The starting design is a 63-residue helical minibinder that finds no dependable position on its target, a bacterial bacilliredoxin of the BrxA/BrxB family. Every structure and binding verdict here comes from computation, not experiment.

Target sequence: MQTFRYNPMAVQPMREELTRLGFEELLTPDDVDRALDEPRGTLLMVVNSVCGCSAGAARPGVRLALQHATRPDRLVTVFAGMEVDATDRARSRFTGYAPSSPQIALFKNGQLVHMLERGDIQGRSADAVAVELRSAFDKHCGPVAVG

Starting binder sequence: NFLEDFRLFLSYFRALLRQYRRARDSGYDEMRRYFRENLETYARYFLKFYRENPREFIRFFFQ

This is the structural model for those sequences.
């Protein structure tokens, strides 16, 4: 049984900011493994959190980025401070990066290909975050299928 | 406890209100709509705080 750092009701709106966009919440380490062990396609993982950088830049930046024609095949998220074990498992896959909140990771064919850490997000606008994400989507993802 | 949980909730609500007003005042319609949607979600959970612990909810505002 997980011990939550925050009351679940208090953070639920922050979860819904992402689930409204089609993000699947990964609640256990097994959920994380199933998502990241998929050998094909592109996957965007957001380490969600209560911090101001998540609220002001990361989540709204992701929202703006996902309006782009080119986007990842799958969208998944873990919530730092809530699903601690799932978050730790996700971070074990961010090879070469220390834990931080927020984090936005892009995987292609099971390999980490782009990372925005807290330091890449802090002090930037949602628009600036969206520009960087759209650039990464263009580099690594195909357009969302239309036909 | 309820007091700490509700304070966290209110701090996020106040932050959303500020972001909404800034977007509205600057004419940034996309971000204005985004923050309004978040405020609407937040209103649903505001009511749940009351429903789950009505005495502590009321006490928070009256000490």
């Amino acid at each position: 049984m997980q011990t939550f750092r925050y009351n679940p009701m208090a953070v639920q709106p922050m979860r819904e900011e992402l689930t409204r966009l089609g993000f699947e919440e990964l609640l256990t380490p097994d959920d994380v493994d199933r998502a990241l062990d998929e050998p094909r396609g592109t996957l965007l993982m957001v380490v969600n959190s209560v911090c101001g950088c998540s609220a002001g830049a990361a989540r709204p930046g992701v929202r703006l980025a996902l309006q782009h024609a080119t986007r990842p095949d799958r969208l998944v998220t873990v919530f730092a401070g809530m699903e601690v074990d799932a978050t730790d498992r996700a971070r074990s896959r961010f090879t070469g990066y220390a834990p931080s909140s927020p984090q936005i990771a892009l995987f292609k064919n099971g390999q980490l290909v782009h990372m925005l850490e807290r330091g890449d997000i802090q002090g930037r606008s949602a628009d600036a975050v969206a520009v960087e994400l759209r650039s990464a989507f263009d580099k690594h993802c195909g357009p969302v299928a239309v036909g | 406890n309820f007091l700490e949980d509700f304070r966290l909730f209110l701090s996020y609500f106040r932050a959303l209100l500020r972001q909404y007003r800034r977007a509205r005042d600057s004419g940034y319609d996309e971000m204005r709509r985004y923050f309004r949607e978040n405020l609407e979600t937040y209103a649903r959970y505001f009511l749940k705080f009351y429903r789950e612990n009505p005495r502590e909810f009321i006490r928070f505002f009256f000490q």

All mutations are in the binder, and each mutant is built on the running best.

L8V+E30Q+R44Y would impair predicted recognition of the target: true? True, it is predicted to be impaired. Binder Leu8 shrinks in helix 1, while Glu30 and Arg44 lose their charges in helix 2. Neither design docks reliably, so contacts cannot explain the decline.

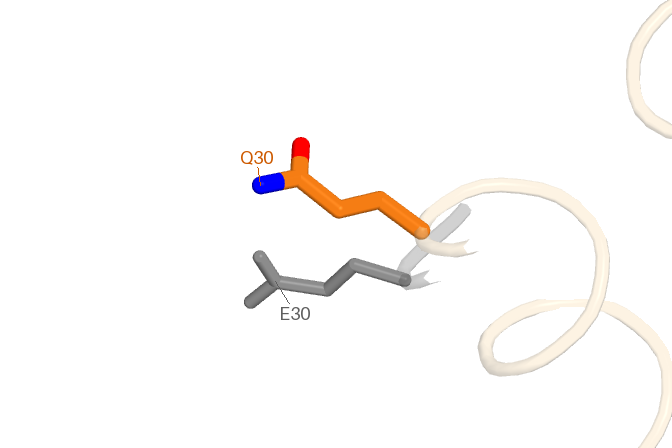
E30Q is shown with the old binder laid onto the new pose and no target residue near enough to draw (throughout, old side chains are gray, new ones orange and target residues blue). Dashes in these pictures mark polar contacts in a single prediction; the text goes by what most predictions agree on, which may be fewer bonds.

Is E4R+A15I+Y45W predicted to bind better, worse or the same as the running best? Far better, and a defined pose appears. In helix 2, binder Trp45 lies against target Met9, Gln12 and Pro13 and hydrogen-bonds to Glu16. In helix 1, Ile15 meets target Ala55 and Arg4 grazes target Arg5. The larger nonpolar surfaces plausibly help anchor both helices, though no mutation is tested alone. All three carry forward.

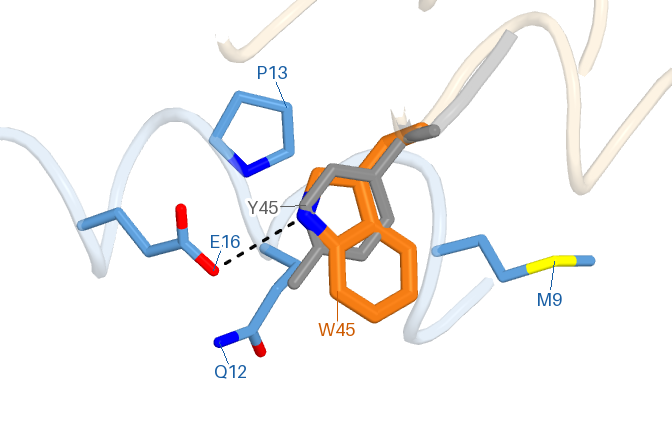
Y45W is shown with target Met9, Gln12, Pro13 and Glu16.

Which better describes T41M+W45F+K48M, a stronger predicted binder or a weaker one? A much weaker one, with no settled pose. Binder Thr41 rests on target Pro13 and Glu16 and hydrogen-bonds to Arg20, while binder Lys48 lies along target Met9. Methionine lacks threonine's hydroxyl, and phenylalanine lacks the ring NH that Trp45 can offer target Glu16. Either loss may matter.

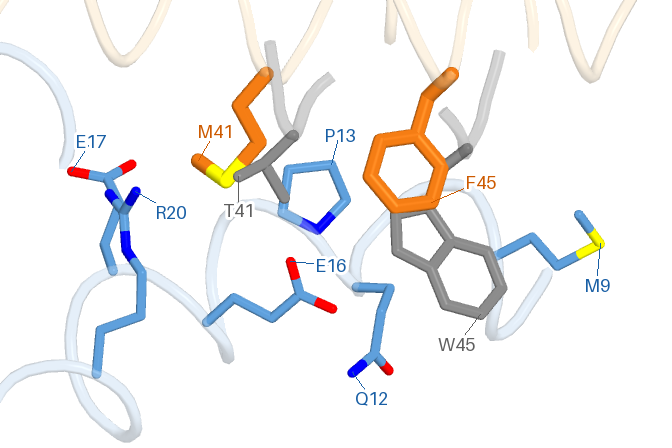
W45F and T41M are shown with target Met9, Gln12, Pro13, Glu16, Glu17 and Arg20.

Is Y28E+E30V+Y42F a predicted upgrade? No, a large downgrade. The binder's loop residue Tyr28 leans on and hydrogen-bonds to target Asp127, whereas glutamate makes no lasting contact and may be repelled. Val30 touches target Gln67 but gives up Glu30's hydrogen bond there and its salt bridge to target Arg63. Position 42 loses a faint touch on target Pro13, and binder Phe9 leaves target Met9.

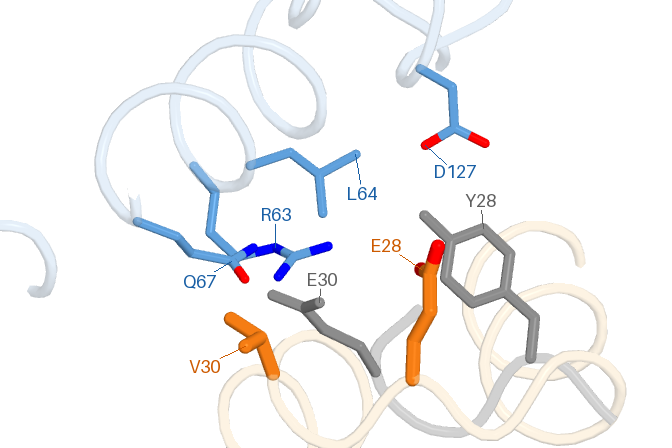
E30V and Y28E are shown with target Arg63, Leu64, Gln67 and Asp127.

I need a binder predicted to be at least as good as the running best. Does Y28R+Y34E+W45N clear that bar? No, it falls far short, and its placement becomes uncertain. Three aromatic contacts are replaced together. Binder Tyr34, in helix 2, covers target Pro60 and Arg63 and hydrogen-bonds to Glu17, so glutamate would probably put acid beside acid.

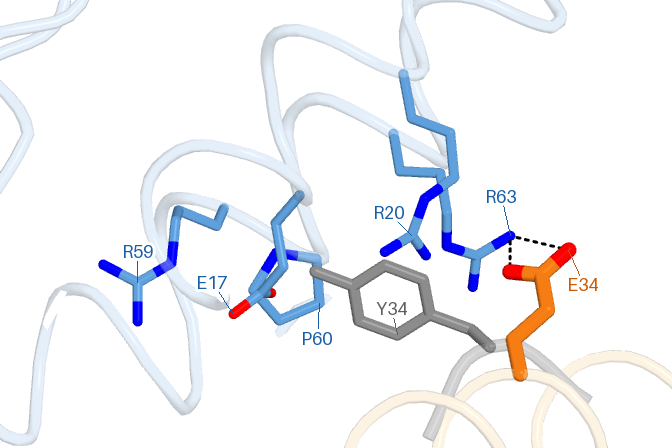
Y34E is shown with target Glu17, Arg20, Arg59, Pro60 and Arg63.

Would D5M+Y12H+E30K be expected to bind better or worse than the running best? Far worse, with no reliable docking. In helix 1, binder Asp5 hydrogen-bonds to target Asn7, and Tyr12 nestles against target Pro13, Met14 and Ala55 while hydrogen-bonding to Glu17. Histidine may be too short for both jobs, and Lys30 would bring a positive charge toward target Arg63.

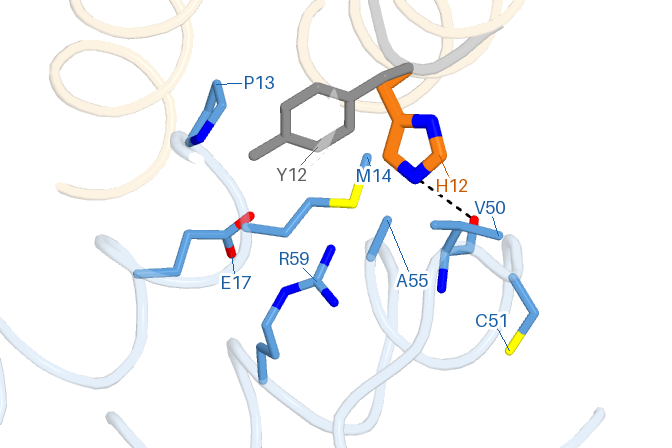
Y12H is shown with target Pro13, Met14, Glu17, Val50, Cys51, Ala55 and Arg59.

R4W+Y12I+N38K would impair predicted recognition: true? True, and severely. The binder shifts, and Trp4 meets target Tyr6. In helix 2, Lys38 trades Asn38's hydrogen bond to target Arg20 for a salt bridge to Glu17. However, Ile12 only skims the patch around target Met14 and Ala55, without Tyr12's hydrogen bond. Helix 1 gains contact at target Gly52 and Gly56 but loses some at Asn7, Met9 and Ala10. The new contacts apparently cannot make up for the old.

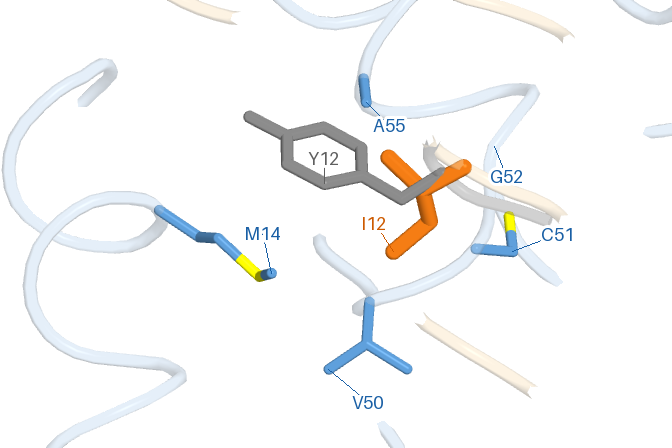
Y12I is shown with target Met14, Val50, Cys51, Gly52 and Ala55, the old binder laid onto the new pose.

Is E30S+E37D+R44I predicted to be better, worse or the same? Far worse, and the pose is no longer dependable. All three lie in helix 2. Binder Glu30 and Arg44 form salt bridges with target Arg63 and Glu16, which serine and isoleucine cannot, and Asp37 shortens a side chain that only brushes target Arg20. The contacts do not single out a cause.

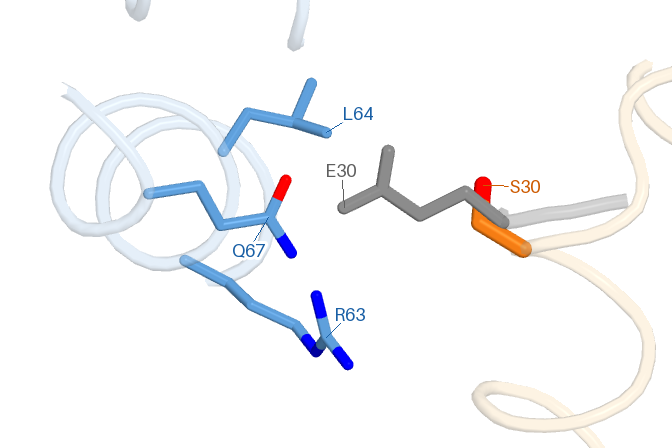
E30S is shown with target Arg63, Leu64 and Gln67, the mutant laid onto the earlier pose.

Is L8E+Q19K+E30W better described as a stronger or a weaker predicted binder? Much weaker, with no clear placement. Binder Leu8 sits among target Tyr6, Ala10, Met14 and Val50, a greasy pocket where burying a charge is probably costly. Lys19 replaces a marginal helix 1 contact with target Gly56, and Trp30 puts bulk where a salt bridge was.

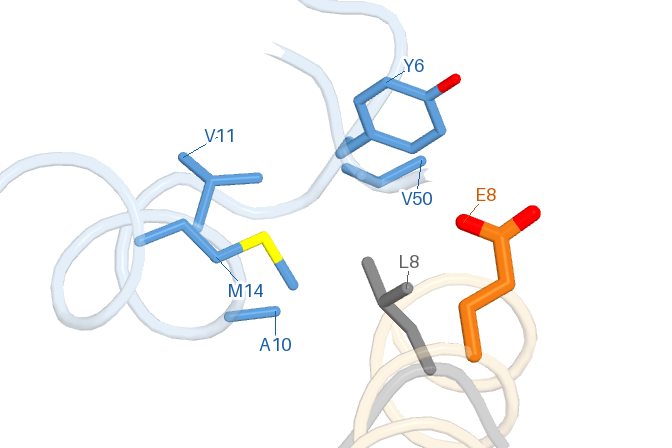
L8E is shown with target Tyr6, Ala10, Val11, Met14 and Val50, the mutant laid onto the earlier pose.

Is R4Q+M31L+W45Y an upgrade in the predictions? No, a downgrade, though it still docks. Binder Tyr45 keeps the hydrogen bond to target Glu16 but misses Met9, suggesting that tryptophan's wider ring matters. Gln4 loses a faint contact, while Leu31, in helix 2, keeps target Leu64 and adds Ala126. Elsewhere, binder Gln19 settles on target Gly56, but Ile15 leaves target Ala55 and Thr41 draws back from target Glu16.

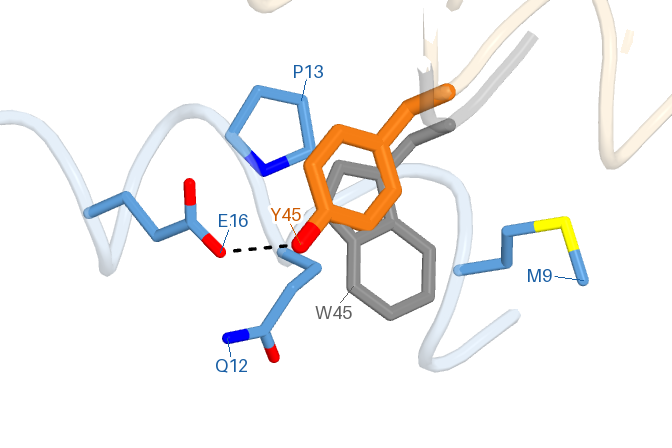
W45Y is shown with target Met9, Gln12, Pro13 and Glu16.

Does L8I+M31I+T41M at least match the running best in predicted binding? No, it falls far short and has no stable placement. Isoleucine branches close to the backbone, so it may fit poorly in binder Leu8's pocket or where Met31 meets target Leu64. Met41 again removes the hydroxyl that bonds to target Arg20.

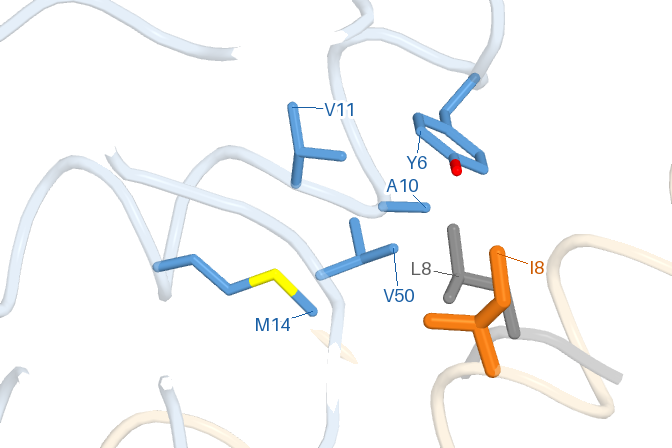
L8I is shown with target Tyr6, Ala10, Val11, Met14 and Val50.

Would I15W+N38H+W45S be expected to bind better or worse? Far worse, with no trustworthy pose. Bulkier rings might crowd the spots where binder Ile15 meets target Ala55 and Asn38 meets target Glu17 and Arg20. Serine, meanwhile, is too small to cover Trp45's patch.

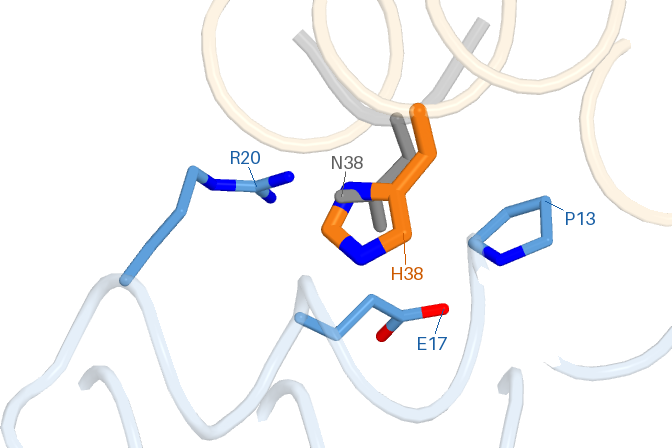
N38H is shown with target Pro13, Glu17 and Arg20, the mutant laid onto the earlier pose.

F9L+Y28A+R33E would impair predicted recognition: true? True, greatly, and the docking becomes unreliable. Binder Phe9, in helix 1, rests on target Met9 and Ala10, while Arg33, in helix 2, has no lasting partner. Ala28 removes both the ring and the hydroxyl that meet target Asp127, a plausible cost.

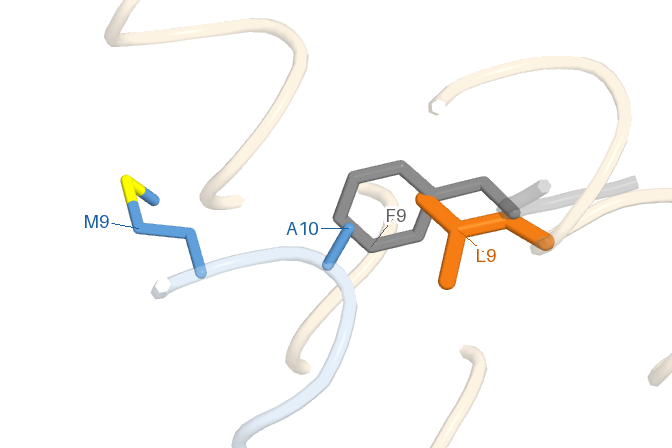
F9L is shown with target Met9 and Ala10.

Is Y12Q+Y42K+W45D predicted to be better, worse or the same? Far worse, with no definite pose. Binder Tyr42 only grazes the target, but Tyr12 and Trp45 both press rings against target Pro13. Their polar replacements probably leave it uncovered, and Asp45 would face the like charge of target Glu16.

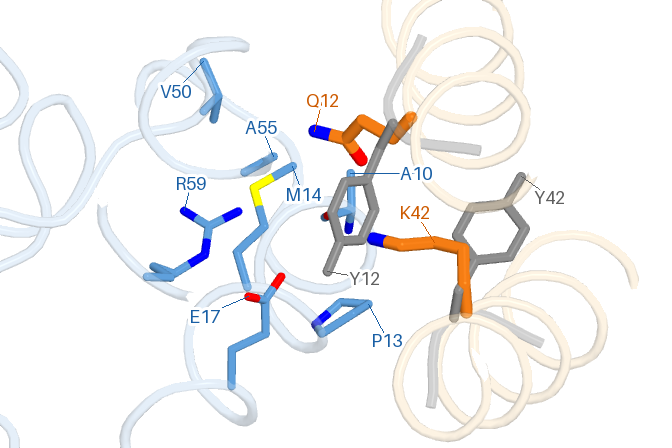
Y12Q and Y42K are shown with target Ala10, Pro13, Met14, Glu17, Val50, Ala55 and Arg59, the mutant laid onto the earlier pose.

Which describes L8G+Y28L+T41V, a stronger predicted binder or a weaker one? A much weaker one that fails to settle. Glycine would empty binder Leu8's pocket and may loosen the helix. Leu28 and Val41 are both nonpolar, so their side chains cannot keep the hydrogen bonds to target Asp127 and Arg20.

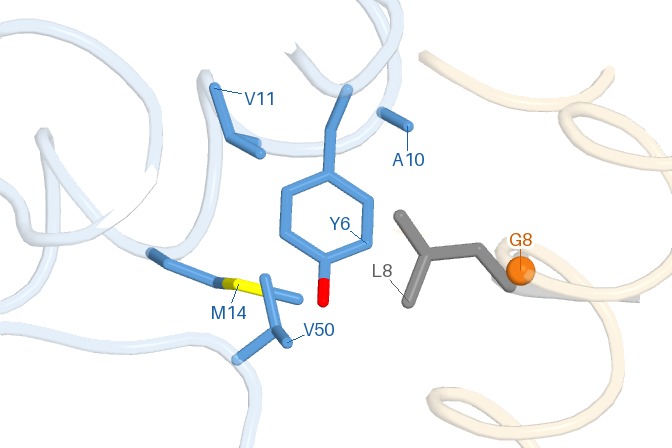
L8G is shown with target Tyr6, Ala10, Val11, Met14 and Val50.

Is M31L+N38A+R44K a predicted upgrade? Yes, an upgrade. Binder Leu31 keeps target Leu64. Ala38 stays against target Glu17 without Asn38's bond to target Arg20, and Lys44 drops the salt bridge to target Glu16. Binder Gln19, Glu30 and Tyr34 gain close contact with target Gly56, Gln67 and Glu17, respectively. Snugger seating or alanine's helix preference may outweigh the lost polar bonds, but the credit belongs to the set. All three carry forward.

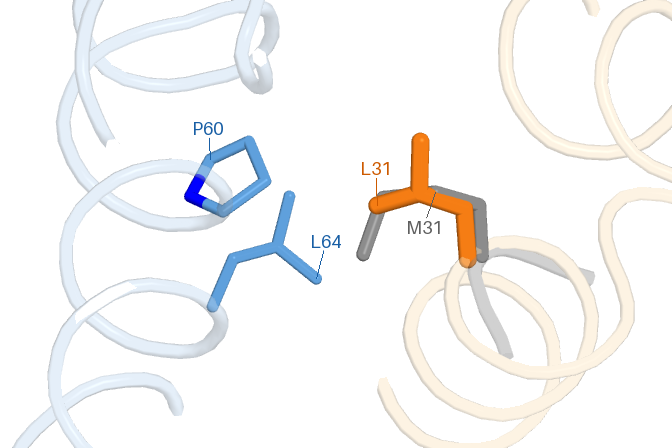
M31L is shown with target Pro60 and Leu64.

Does L8S+F35L+K48R at least equal this new running best in predicted binding? No, it falls far short, and the pose is lost. Small, polar serine seems ill suited to binder Leu8's pocket. In helix 2, Leu35 removes a ring lying on target Pro60, and Arg48 replaces a slight contact with target Met9.

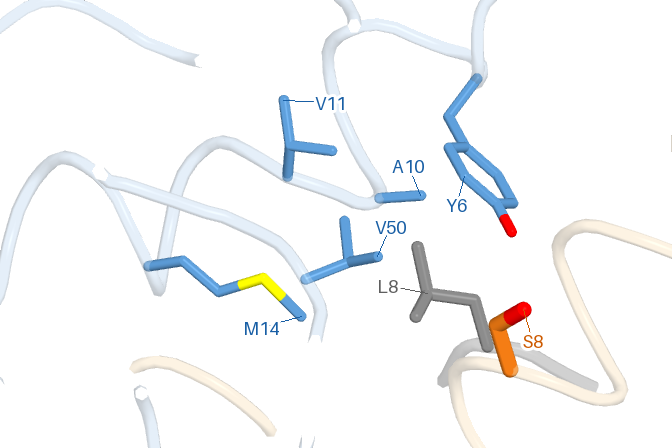
L8S is shown with target Tyr6, Ala10, Val11, Met14 and Val50, the mutant laid onto the earlier pose.

Would F9L+E30V+R33E be expected to bind better or worse? Neither; it is about the same, and the running best stays. Binder Leu9 keeps target Ala10 but loses Met9. Val30 still touches target Leu64 and Gln67 without Glu30's polar bonds, and position 33 remains unengaged. Binder Tyr28 gains target Leu64 and Phe49 gains target Asn7, while Leu8 loses target Ala10. The salt bridge to target Arg63 thus looks dispensable here. This also points to Y28A as the likely problem in F9L+Y28A+R33E, although the backgrounds differ.

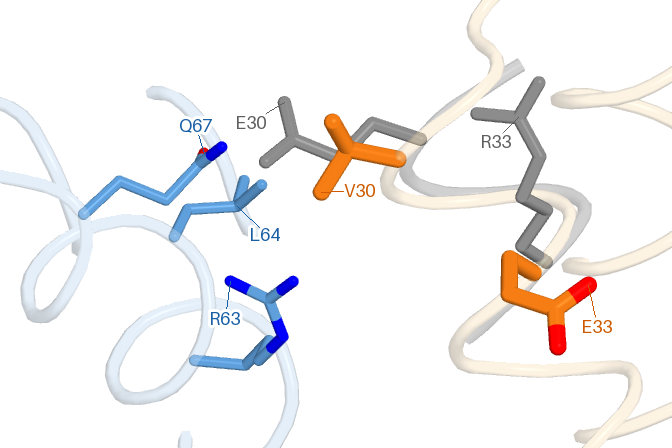
E30V and R33E are shown with target Arg63, Leu64 and Gln67.

The overall best carries E4R+A15I+M31L+N38A+R44K+Y45W. It has a well-defined modelled interface and is predicted to bind far better than the start.

Final binder sequence: NFLRDFRLFLSYFRILLRQYRRARDSGYDELRRYFREALETYAKWFLKFYRENPREFIRFFFQ

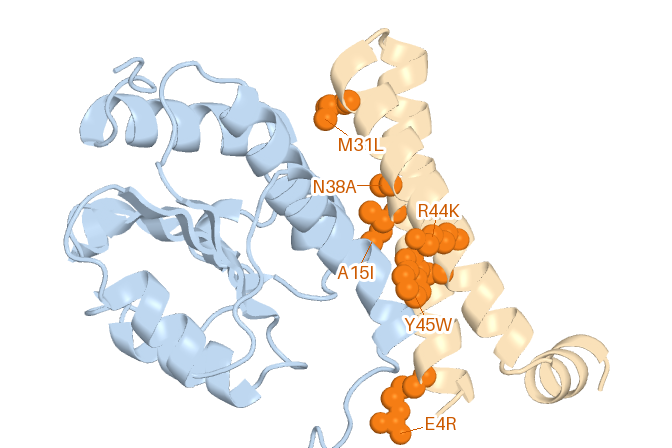
The whole final complex is shown with the target pale blue, the binder pale orange and side chains that differ from the start as orange spheres.

The predictions favor a binder that covers nonpolar patches with well-fitted side chains, though grouped mutations make each position's role an inference. On helix 1, they favor leucine at 8 for the pocket around target Met14 and Val50, tyrosine at 12 to cover target Pro13 and reach Glu17, and isoleucine at 15 against target Gly52 and Ala55. In the loop, they favor tyrosine at 28 beside target Asp127.

On helix 2, they favor leucine at 31 against target Leu64, aromatic rings at 34 and 35 over target Pro60, a small residue at 38, and threonine at 41 to bond with target Arg20. Tryptophan at 45 spans target Met9 to Glu16.

Binder positions 9, 30, 33 and 44 appear more forgiving, and an extra salt bridge does not guarantee a predicted gain. The predictions argue against shrinking, reshaping or charging Leu8, replacing the aromatic anchors, removing Thr41's hydroxyl, or placing acids opposite target Glu16, Glu17 and Asp127.